The target is a putative P27-family phage terminase small subunit from Bacillales.

Target sequence: MAHEYKPKNIRKKAAKDVFYTLANELEKVNKLNDKTYLIINNFALLEQIKLDLIDDIRARGVVELFKNGSQEMMRDNKSVDKVMNTIERQRRLLAELRLTPASEREIVGMVATVEESDEFEKY

Starting antibody Fv, numbered sequentially along each chain (H: heavy, L: light; target residues take no prefix): VH: QVQLQQSGPRLVRPSQTLSLTCAISGDSISKFNALWSWIRQSPSRGLEWLGRTYYISQWLDDYAVSVKSRITVNPDTSRNQFTLQLNSVTPEDTALYYCARDGRSEDGTIPPFAYWGQGTLVTVSS VL: QSALTQPASVSGSPGQSITISCTGTSSDVRRGVVVSWYQQHPDKAPKVLLYEDSKRPSGVSSRFSGSKSGNTASLTISGLQAEDQADYHCSSVVRRGRYVFGGGTKLTVL

Folding the sequences together gives this model.
């Protein structure tokens, strides 16, 4: 079953590994199908995009020189905020899969994450 | 709320590695938008930012050009602390060393170095 | 040479206003520089007074104000008090989010 579904538009090994782990966990509970395939492929694509964004931050730093005509200013590298957006989108996709708690912990352990600083998360 | 507590030896021999530790309480070292820096101060050079480590889905680092070949800043998430390692020290590395938390400029709500450790005077001599 | 130049010392009498300058001298510092100011009393860590040129953190007196014109930032202390006697440092963020500091200014209150 897992070898029948293959990742599309995914180049990075780490992202492919996430795809196959998701596929295997869904197959264990007989939930691997065309609908869940689209969800896990999007999840893995987001992992690849996030890793590319981290590569950009490593290459250009957290602050960049921004030019607008003759004006110049220092501003945050927008890839930092985009990493946060990919994490939130992945959370939503993972929730749609309704994995067992054990399966969900396995996937969360494989992906790049951040610890959010928000007093509301303390509840 | 956030507190930084430093530790490490105060005397280092030339050519050895200077190692200092900064323990963080009141916040997580992996906190998004938090960057953990080392800064030193000497009479001849004043304040000098050395480098930092921070977590954005992976651990990243930035180092001052003047020390980039000799410095490593390492996070330790299990102990909620980060370390400075400065290799091949000379007497010119004698300084008061601080750890500090900085922030990204566009966040704007937290000053860049609002939290500092207590300082550790490190002497490099034979 | 430091990328940020400050006077080595300034002095004033209680009640006066004084200004400390911080001038960028490298191409990296002159481009859209965002400046922070720190106060440092003897044997203590620096304390942030201003960030983003002129913003004051909670708990910092309104006697401290900041401005910037061209490549020069200024810290102004009005109503000078004895407790203002300290070292003052400017800093800026440069390429890749690295930091540079000025050489520091010793303020003496006469």
């Amino acid at each position: 079953m897992a070898h029948e579904y293959k990742p599309k538009n995914i180049r990075k090994k780490a992202a492919k590994d996430v795809f196959y782990t998701l596929a295997n966990e869904l197959e264990k509970v007989n939930k691997l199908n065309d609908k869940t395939y689209l969800i896990i492929n999007n999840f893995a694509l987001l992992e690849q995009i996030k890793l590319d964004l981290i590569d950009d931050i490593r290459a250009r730093g957290v602050v960049e020189l921004f030019k607008n005509g003759s004006q110049e200013m220092m501003r945050d590298n927008k890839s930092v905020d985009k990493v946060m957006n990919t994490i939130e989108r992945q959370r939503r996709l993972l929730a749609e899969l309704r994995l067992t708690p054990a399966s969900e912990r396995e996937i969360v352990g494989m992906v790049a994450t951040v610890e959010e600083s928000d007093e509301f998360e303390k509840y | 709320q956030v507190q930084l507590q430093q530790s490490g030896p105060r005397l280092v021999r030339p050519s050895q590695t200077l190692s200092l530790t900064c323990a963080i309480s009141g916040d997580s070292i992996s906190k998004f938008n938090a960057l953990w820096s080392w800064i030193r101060q000497s009479p001849s050079r004043g304040l000098e930012w050395l480098g930092r480590t921070y977590y954005i889905s992976q651990w990243l680092d930035d180092y001052a050009v003047s020390v980039k070949s000799r410095i490593t800043v390492n996070p330790d998430t299990s102990r909620n602390q980060f370390t400075l390692q400065l290799n091949s020290v000379t007497p010119e590395d004698t300084a008061l060393y601080y750890c500090a938390r900085d922030g990204r400029s566009e966040d704007g709500t937290i000053p860049p170095f609002a939290y500092w450790g207590q300082g550790t005077l490190v002497t490099v001599s034979s | 040479q430091s990328a940020l130049t400050q006077p080595a010392s300034v002095s004033g009498s209680p009640g006066q206003s004084i200004t400390i300058s911080c001038t960028g001298t490298s191409s990296d510092v002159r481009r859209g520089v965002v400046v922070s100011w720190y106060q440092q009393h003897p044997d203590k860590a620096p304390k942030v007074l201003l960030y983003e040129d002129s913003k004051r953190p909670s708990g910092v007196s309104s006697r401290f104000s900041g401005s910037k014109s061209g490549n020069t930032a200024s810290l102004t202390i009005s109503g000078l008090q004895a407790e203002d006697q300290a070292d003052y440092h400017c800093s800026s963020v440069v390429r890749r989010g690295r930091y540079v500091f000025g050489g520091g200014t010793k303020l003496t209150v006469l």

The structures and binding effects described here all come from prediction, not measurement.

## Trial 1: CDR-L1 and CDR-L3

L:V33G + L:V93L replaces two valines: L:V33 has no lasting target contact, while L:V93 rests against V63. According to the prediction, the pair makes the binder better at holding the target, and this variant becomes the current lead. The pose shifts, leucine keeps the V63 contact, and glycine grazes M74. Neighbouring L:G32 gains a main-chain hydrogen bond with M74, while H:F32 loses one with E115. Glycine may let the loop approach more closely, though either mutation could be responsible.

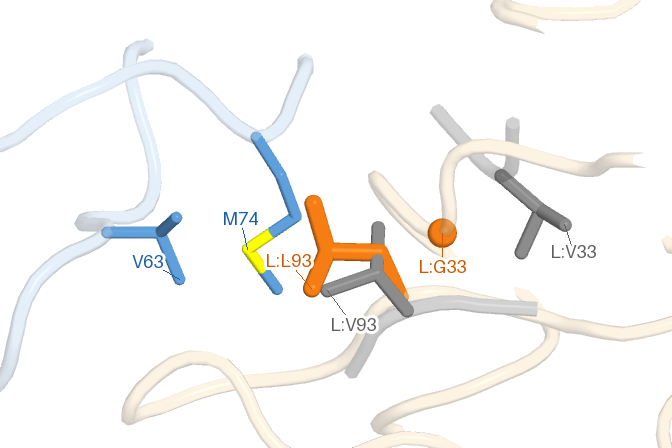
L:V33G + L:V93L beside V63 and M74, with old side chains gray, new ones orange and target residues blue. Only one of the repeated predictions is pictured each time, with dashes for its possible hydrogen bonds; some don't hold up in repeat predictions, and the text doesn't count them.

## Trial 2: CDR-H3 and CDR-L3

H:E106P + L:R96N removes a glutamate near the like-charged D81 and an arginine that hydrogen-bonds to the backbone of R58 and A59. The predicted outcome is a loss of binding, so the pair is dropped. In the altered pose, proline only brushes D76 and D81, and asparagine skims R60, G61 and V63. Losing the arginine's hydrogen bonds plausibly outweighs any relief of repulsion.

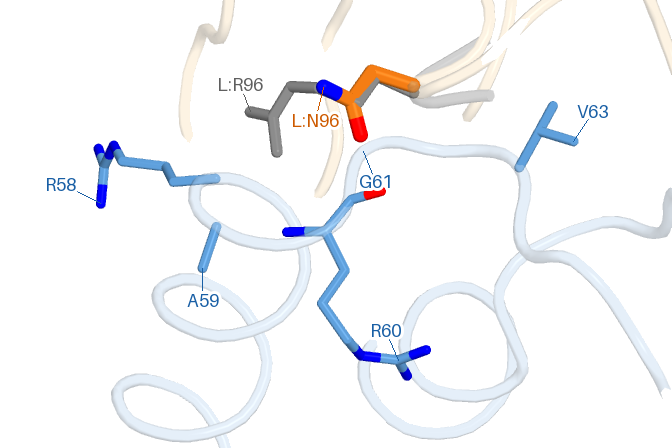
L:R96N with R58, A59, R60, G61 and V63.

## Trial 3: CDR-H2

H:S57W puts tryptophan where serine lies against K50 and I54. In summary, the prediction is a major setback, and serine stays. The variant cannot be placed on the target reliably, so crowding of these helical residues by the indole is only a guess.

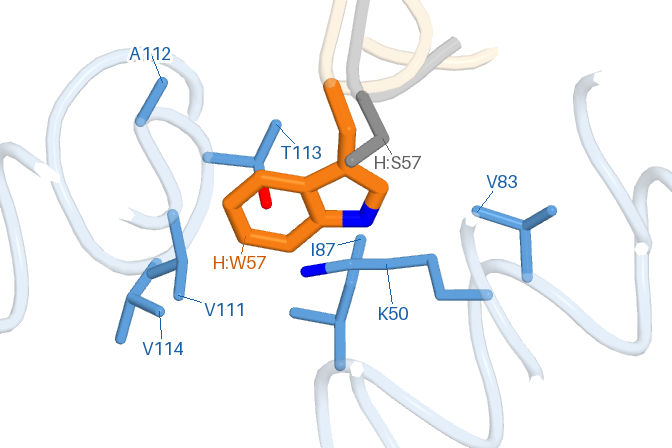
H:S57W, overlaid on the earlier pose, near K50, V83, I87 and V111 through V114.

## Trial 4: CDR-H1 and CDR-H3

H:D27P + H:E106P changes an aspartate with no stable target contact and, again, the glutamate near D81. The binder is predicted to hold the target better, and both prolines join the current lead. The pose moves, bringing H:P106 against E119, F120 and E121, while H:P27 stays uninvolved. Removing a negative charge probably suits these acidic surroundings. That casts suspicion on L:R96N in trial 2, although neither trial isolates a mutation.

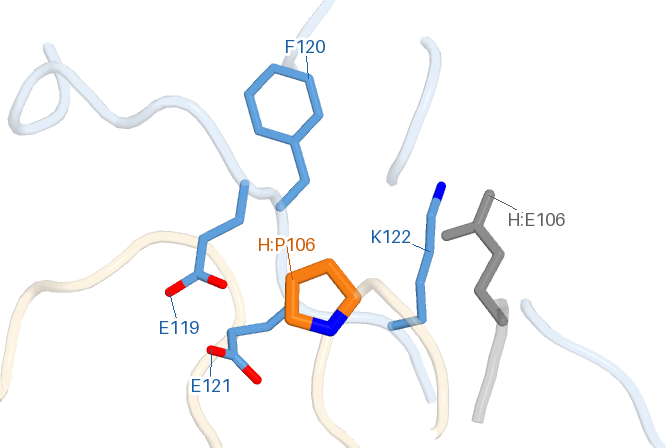
H:E106P beside E119 through K122, with the old binder overlaid on the new pose.

## Trial 5: CDR-L1

L:R31H replaces an arginine that forms a salt bridge with E72 but also sits near the positive K67. The computed outcome is weaker binding, so arginine stays. Histidine, shorter and mostly neutral, finds no steady partner, suggesting that the salt bridge is worth more than the repulsion costs.

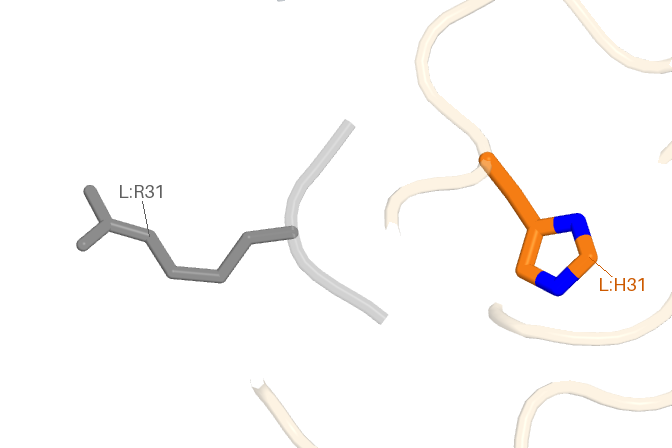
L:R31H, with the old binder overlaid on the new pose and no target residue close enough to draw.

## Trial 6: CDR-H1 and CDR-L3

H:K31N + L:V94W alters a lysine lying against E119 and a valine that just reaches V63 and M74. The prediction amounts to a severe setback, and neither is kept. Asparagine meets F120, tryptophan makes no lasting contact, and the shifted pose separates H:F32 from V83 and H:N33 from V80. Losing a positive charge beside an acidic loop could hurt, as could bulk that distorts CDR-L3.

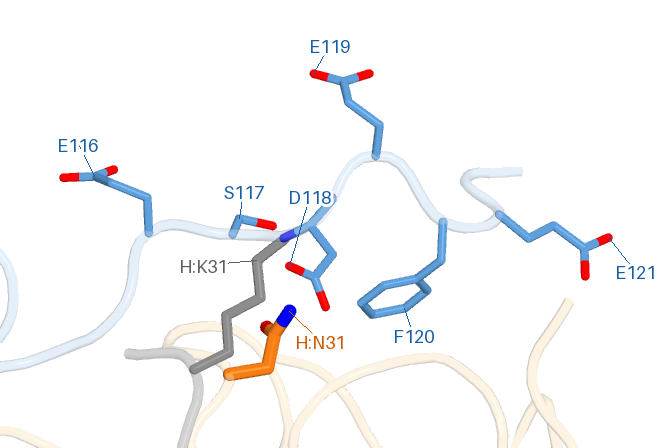
H:K31N beside the target stretch from E116 to E121.

## Trial 7: CDR-H2 and CDR-H3

H:L60W + H:D102V replaces a leucine resting on I57 and an aspartate in glancing contact with Y123. According to the prediction, the binder becomes far worse at holding the target, and the current lead stands. No trustworthy pose emerges, so contacts cannot say which mutation is responsible.

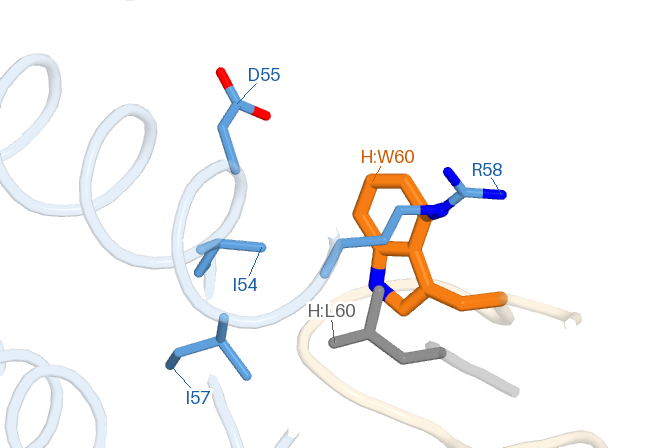
H:L60W with I54, D55, I57 and R58.

## Trial 8: CDR-H3

H:P111I changes a proline that has no persistent target contact. The modelled outcome is a gain in binding, and the mutation enters the current lead. Isoleucine does not engage the target either, but the pose adjusts: H:N33 hydrogen-bonds to D76, H:L35 meets V62 and H:I56 meets V83, while H:I56 and H:L60 leave I57. The effect looks indirect, perhaps through freeing the loop's backbone from the proline ring.

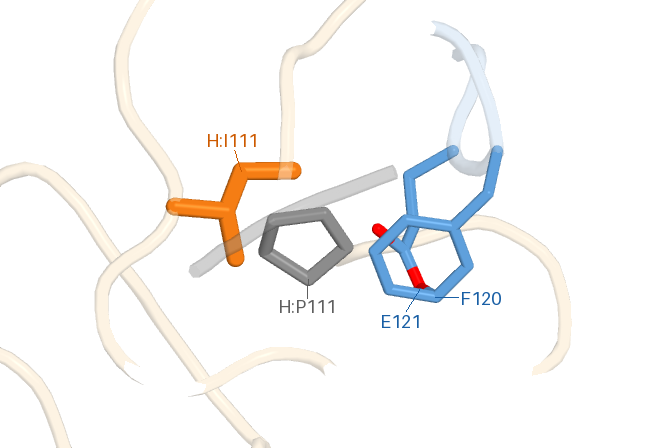
H:P111I with F120 and E121, the old binder overlaid on the new pose.

## Trial 9: CDR-H1

H:L35K introduces a charge where leucine touches V62. In sum, the change is predicted to be neutral, and leucine stays. Lysine keeps the V62 contact and adds a salt bridge with D76, whose benefit may be cancelled by the cost of stripping water from the amine.

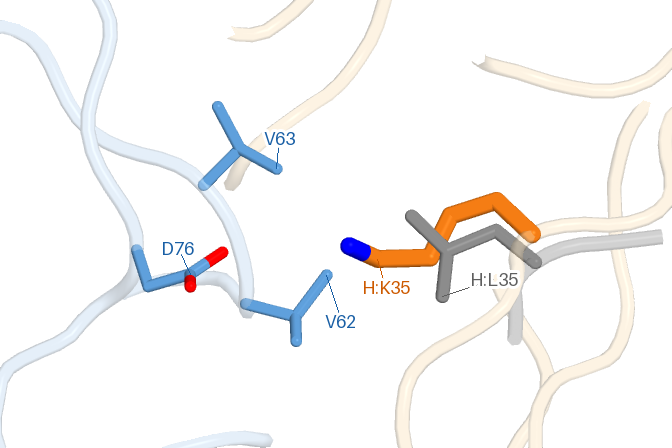
H:L35K with V62, V63 and D76.

## Trial 10: CDR-H3 and CDR-L1

H:I110L + L:V34E changes two residues on the target's strands: H:I110 covers V63, M74 and R75, and L:V34 covers L65, E72, M73 and M74. The binder is expected to hold the target less well, so both are discarded. Leucine retains only V63. Glutamate keeps the methionines and hydrogen-bonds to the M74 backbone, but L:E52 loses its own bond there. Thinner hydrophobic packing, from either mutation or both, is the likely cost.

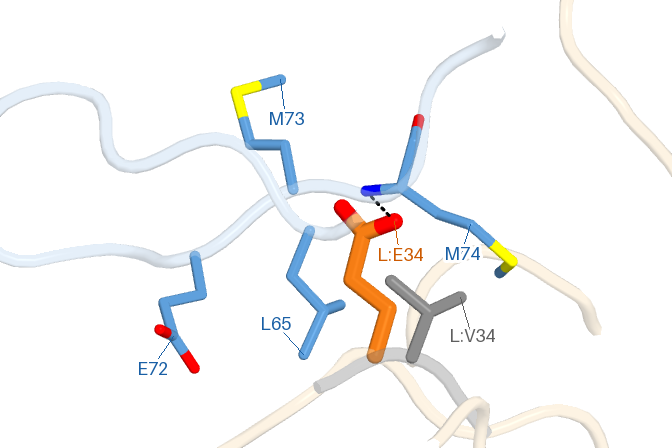
L:V34E with L65, E72, M73 and M74.

## Trial 11: CDR-L2

L:K55F swaps a lysine that lacks a regular target partner. The predicted outcome is no real change in binding, and it is not adopted. Phenylalanine also stays clear of the target, which probably explains the indifference.

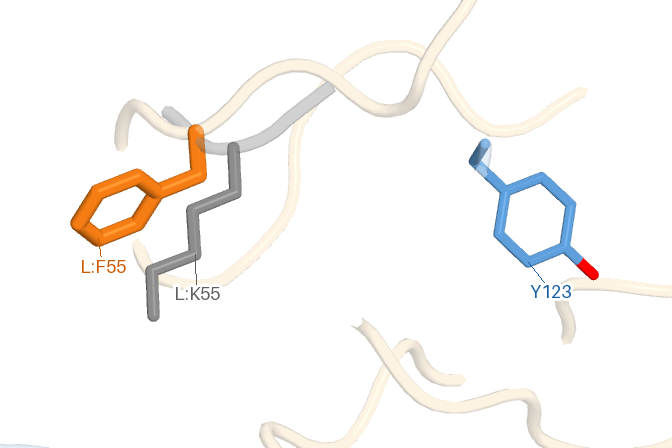
L:K55F with Y123.

## Trial 12: CDR-L3

L:G97S adds a small side chain where glycine lightly touches R60, G61 and V63. The computed verdict is neutral, leaving the current lead unchanged. Serine settles against G61 and V63 and hydrogen-bonds to the backbone of V62 and V63. Losses elsewhere, including the contact of L:L93 with E64, may offset this.

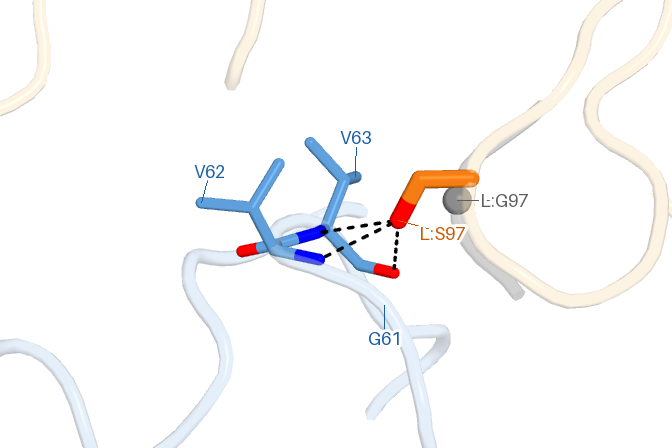
L:G97S with G61, V62 and V63.

## Trial 13: CDR-H2

H:Q58E replaces a glutamine that leans on I54 and hydrogen-bonds to R58. According to the prediction, the binder is no better or worse at holding the target, so glutamine remains. Glutamate keeps I54 and forms a salt bridge with R58, apparently an even trade between similarly shaped side chains.

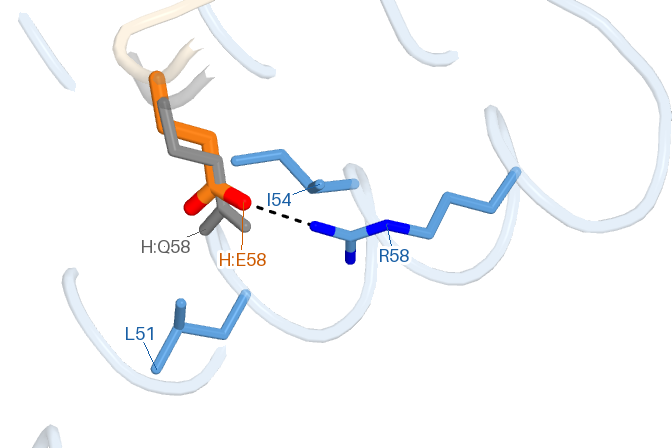
H:Q58E with L51, I54 and R58.

## Trial 14: CDR-H2

H:Y54S + H:S57N changes a tyrosine lying on V62 and a serine that touches and hydrogen-bonds to K50. The modelled outcome is a loss of binding, and neither carries forward. H:S54 hardly reaches V62, while H:N57 contacts K50, I87 and A112 without the hydrogen bond. Either the missing ring or the missing bond could account for it.

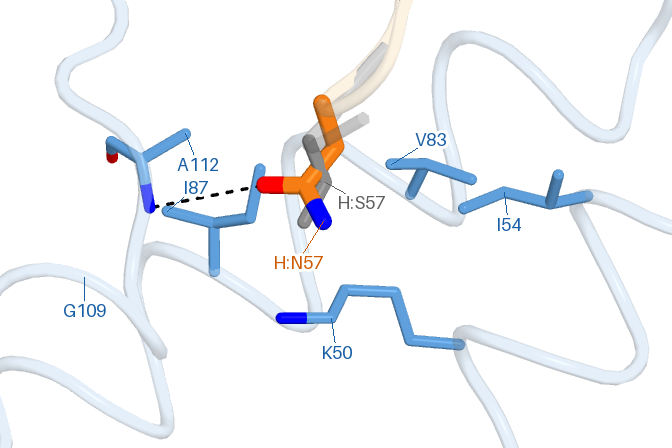
H:S57N with K50, I54, V83, I87 and A112.

## Trial 15: CDR-H3 and CDR-L2

H:I110F + L:K55M revisits the isoleucine on V63, M74 and R75, and the lysine with no steady contact. The prediction comes to a setback, and the current lead is retained. Phenylalanine keeps V63 and M74 but loses R75, and methionine stays off the target. Since L:K55F is neutral, poorer fit at H:110 is the likelier cause, though it is not tested alone.

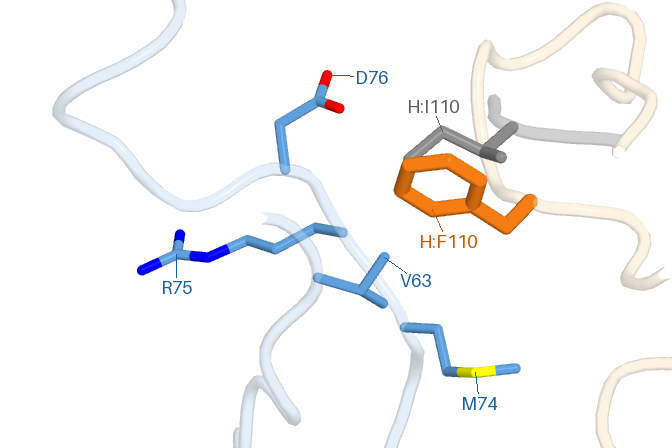
H:I110F with V63, M74, R75 and D76.

## The best design and what the target favors

The best design is the trial 8 variant, carrying L:V33G + L:V93L + H:D27P + H:E106P + H:P111I. Its predicted binding is far better than the starting design's, and its interface is modelled with confidence.

Final sequences: VH: QVQLQQSGPRLVRPSQTLSLTCAISGPSISKFNALWSWIRQSPSRGLEWLGRTYYISQWLDDYAVSVKSRITVNPDTSRNQFTLQLNSVTPEDTALYYCARDGRSPDGTIIPFAYWGQGTLVTVSS VL: QSALTQPASVSGSPGQSITISCTGTSSDVRRGGVVSWYQQHPDKAPKVLLYEDSKRPSGVSSRFSGSKSGNTASLTISGLQAEDQADYHCSSLVRRGRYVFGGGTKLTVL

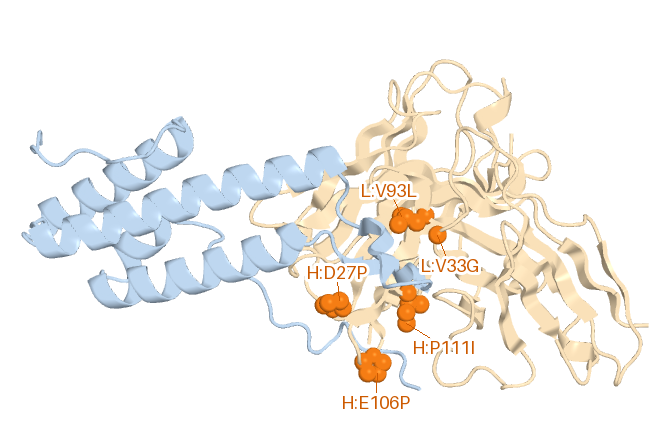
The final complex, with the target pale blue, the binder pale orange and side chains that differ from the start as orange spheres.

The predictions favor aliphatic cover over the target's strands, with H:I110, L:V34 and L:L93 gathered around M74. Nonpolar side chains also suit the helices, where H:F32 and H:I56 meet V80 and V83, and H:L60 meets I54 and R58. H:Y54 and H:L35 cover the loop residue V62.

Around this packing, they favor matched polar partners: a small hydrogen-bonding serine at H:57 for K50, glutamine or glutamate at H:58 for R58, H:N33 and H:R104 for D76, and positive charge near E72, supplied in the final model by L:K68. Glycine at L:33, proline at H:106 and isoleucine at H:111 accompany better predicted binding, though only the last is tested alone.

They disfavor tryptophan at H:57 and histidine in place of L:R31. With less certainty, because the mutations come in pairs, they also argue against tryptophan at H:60 or L:94, charge at L:34, and replacing H:Y54, H:I110 or L:R96. An extra salt bridge or hydrogen bond does not by itself ensure a predicted gain.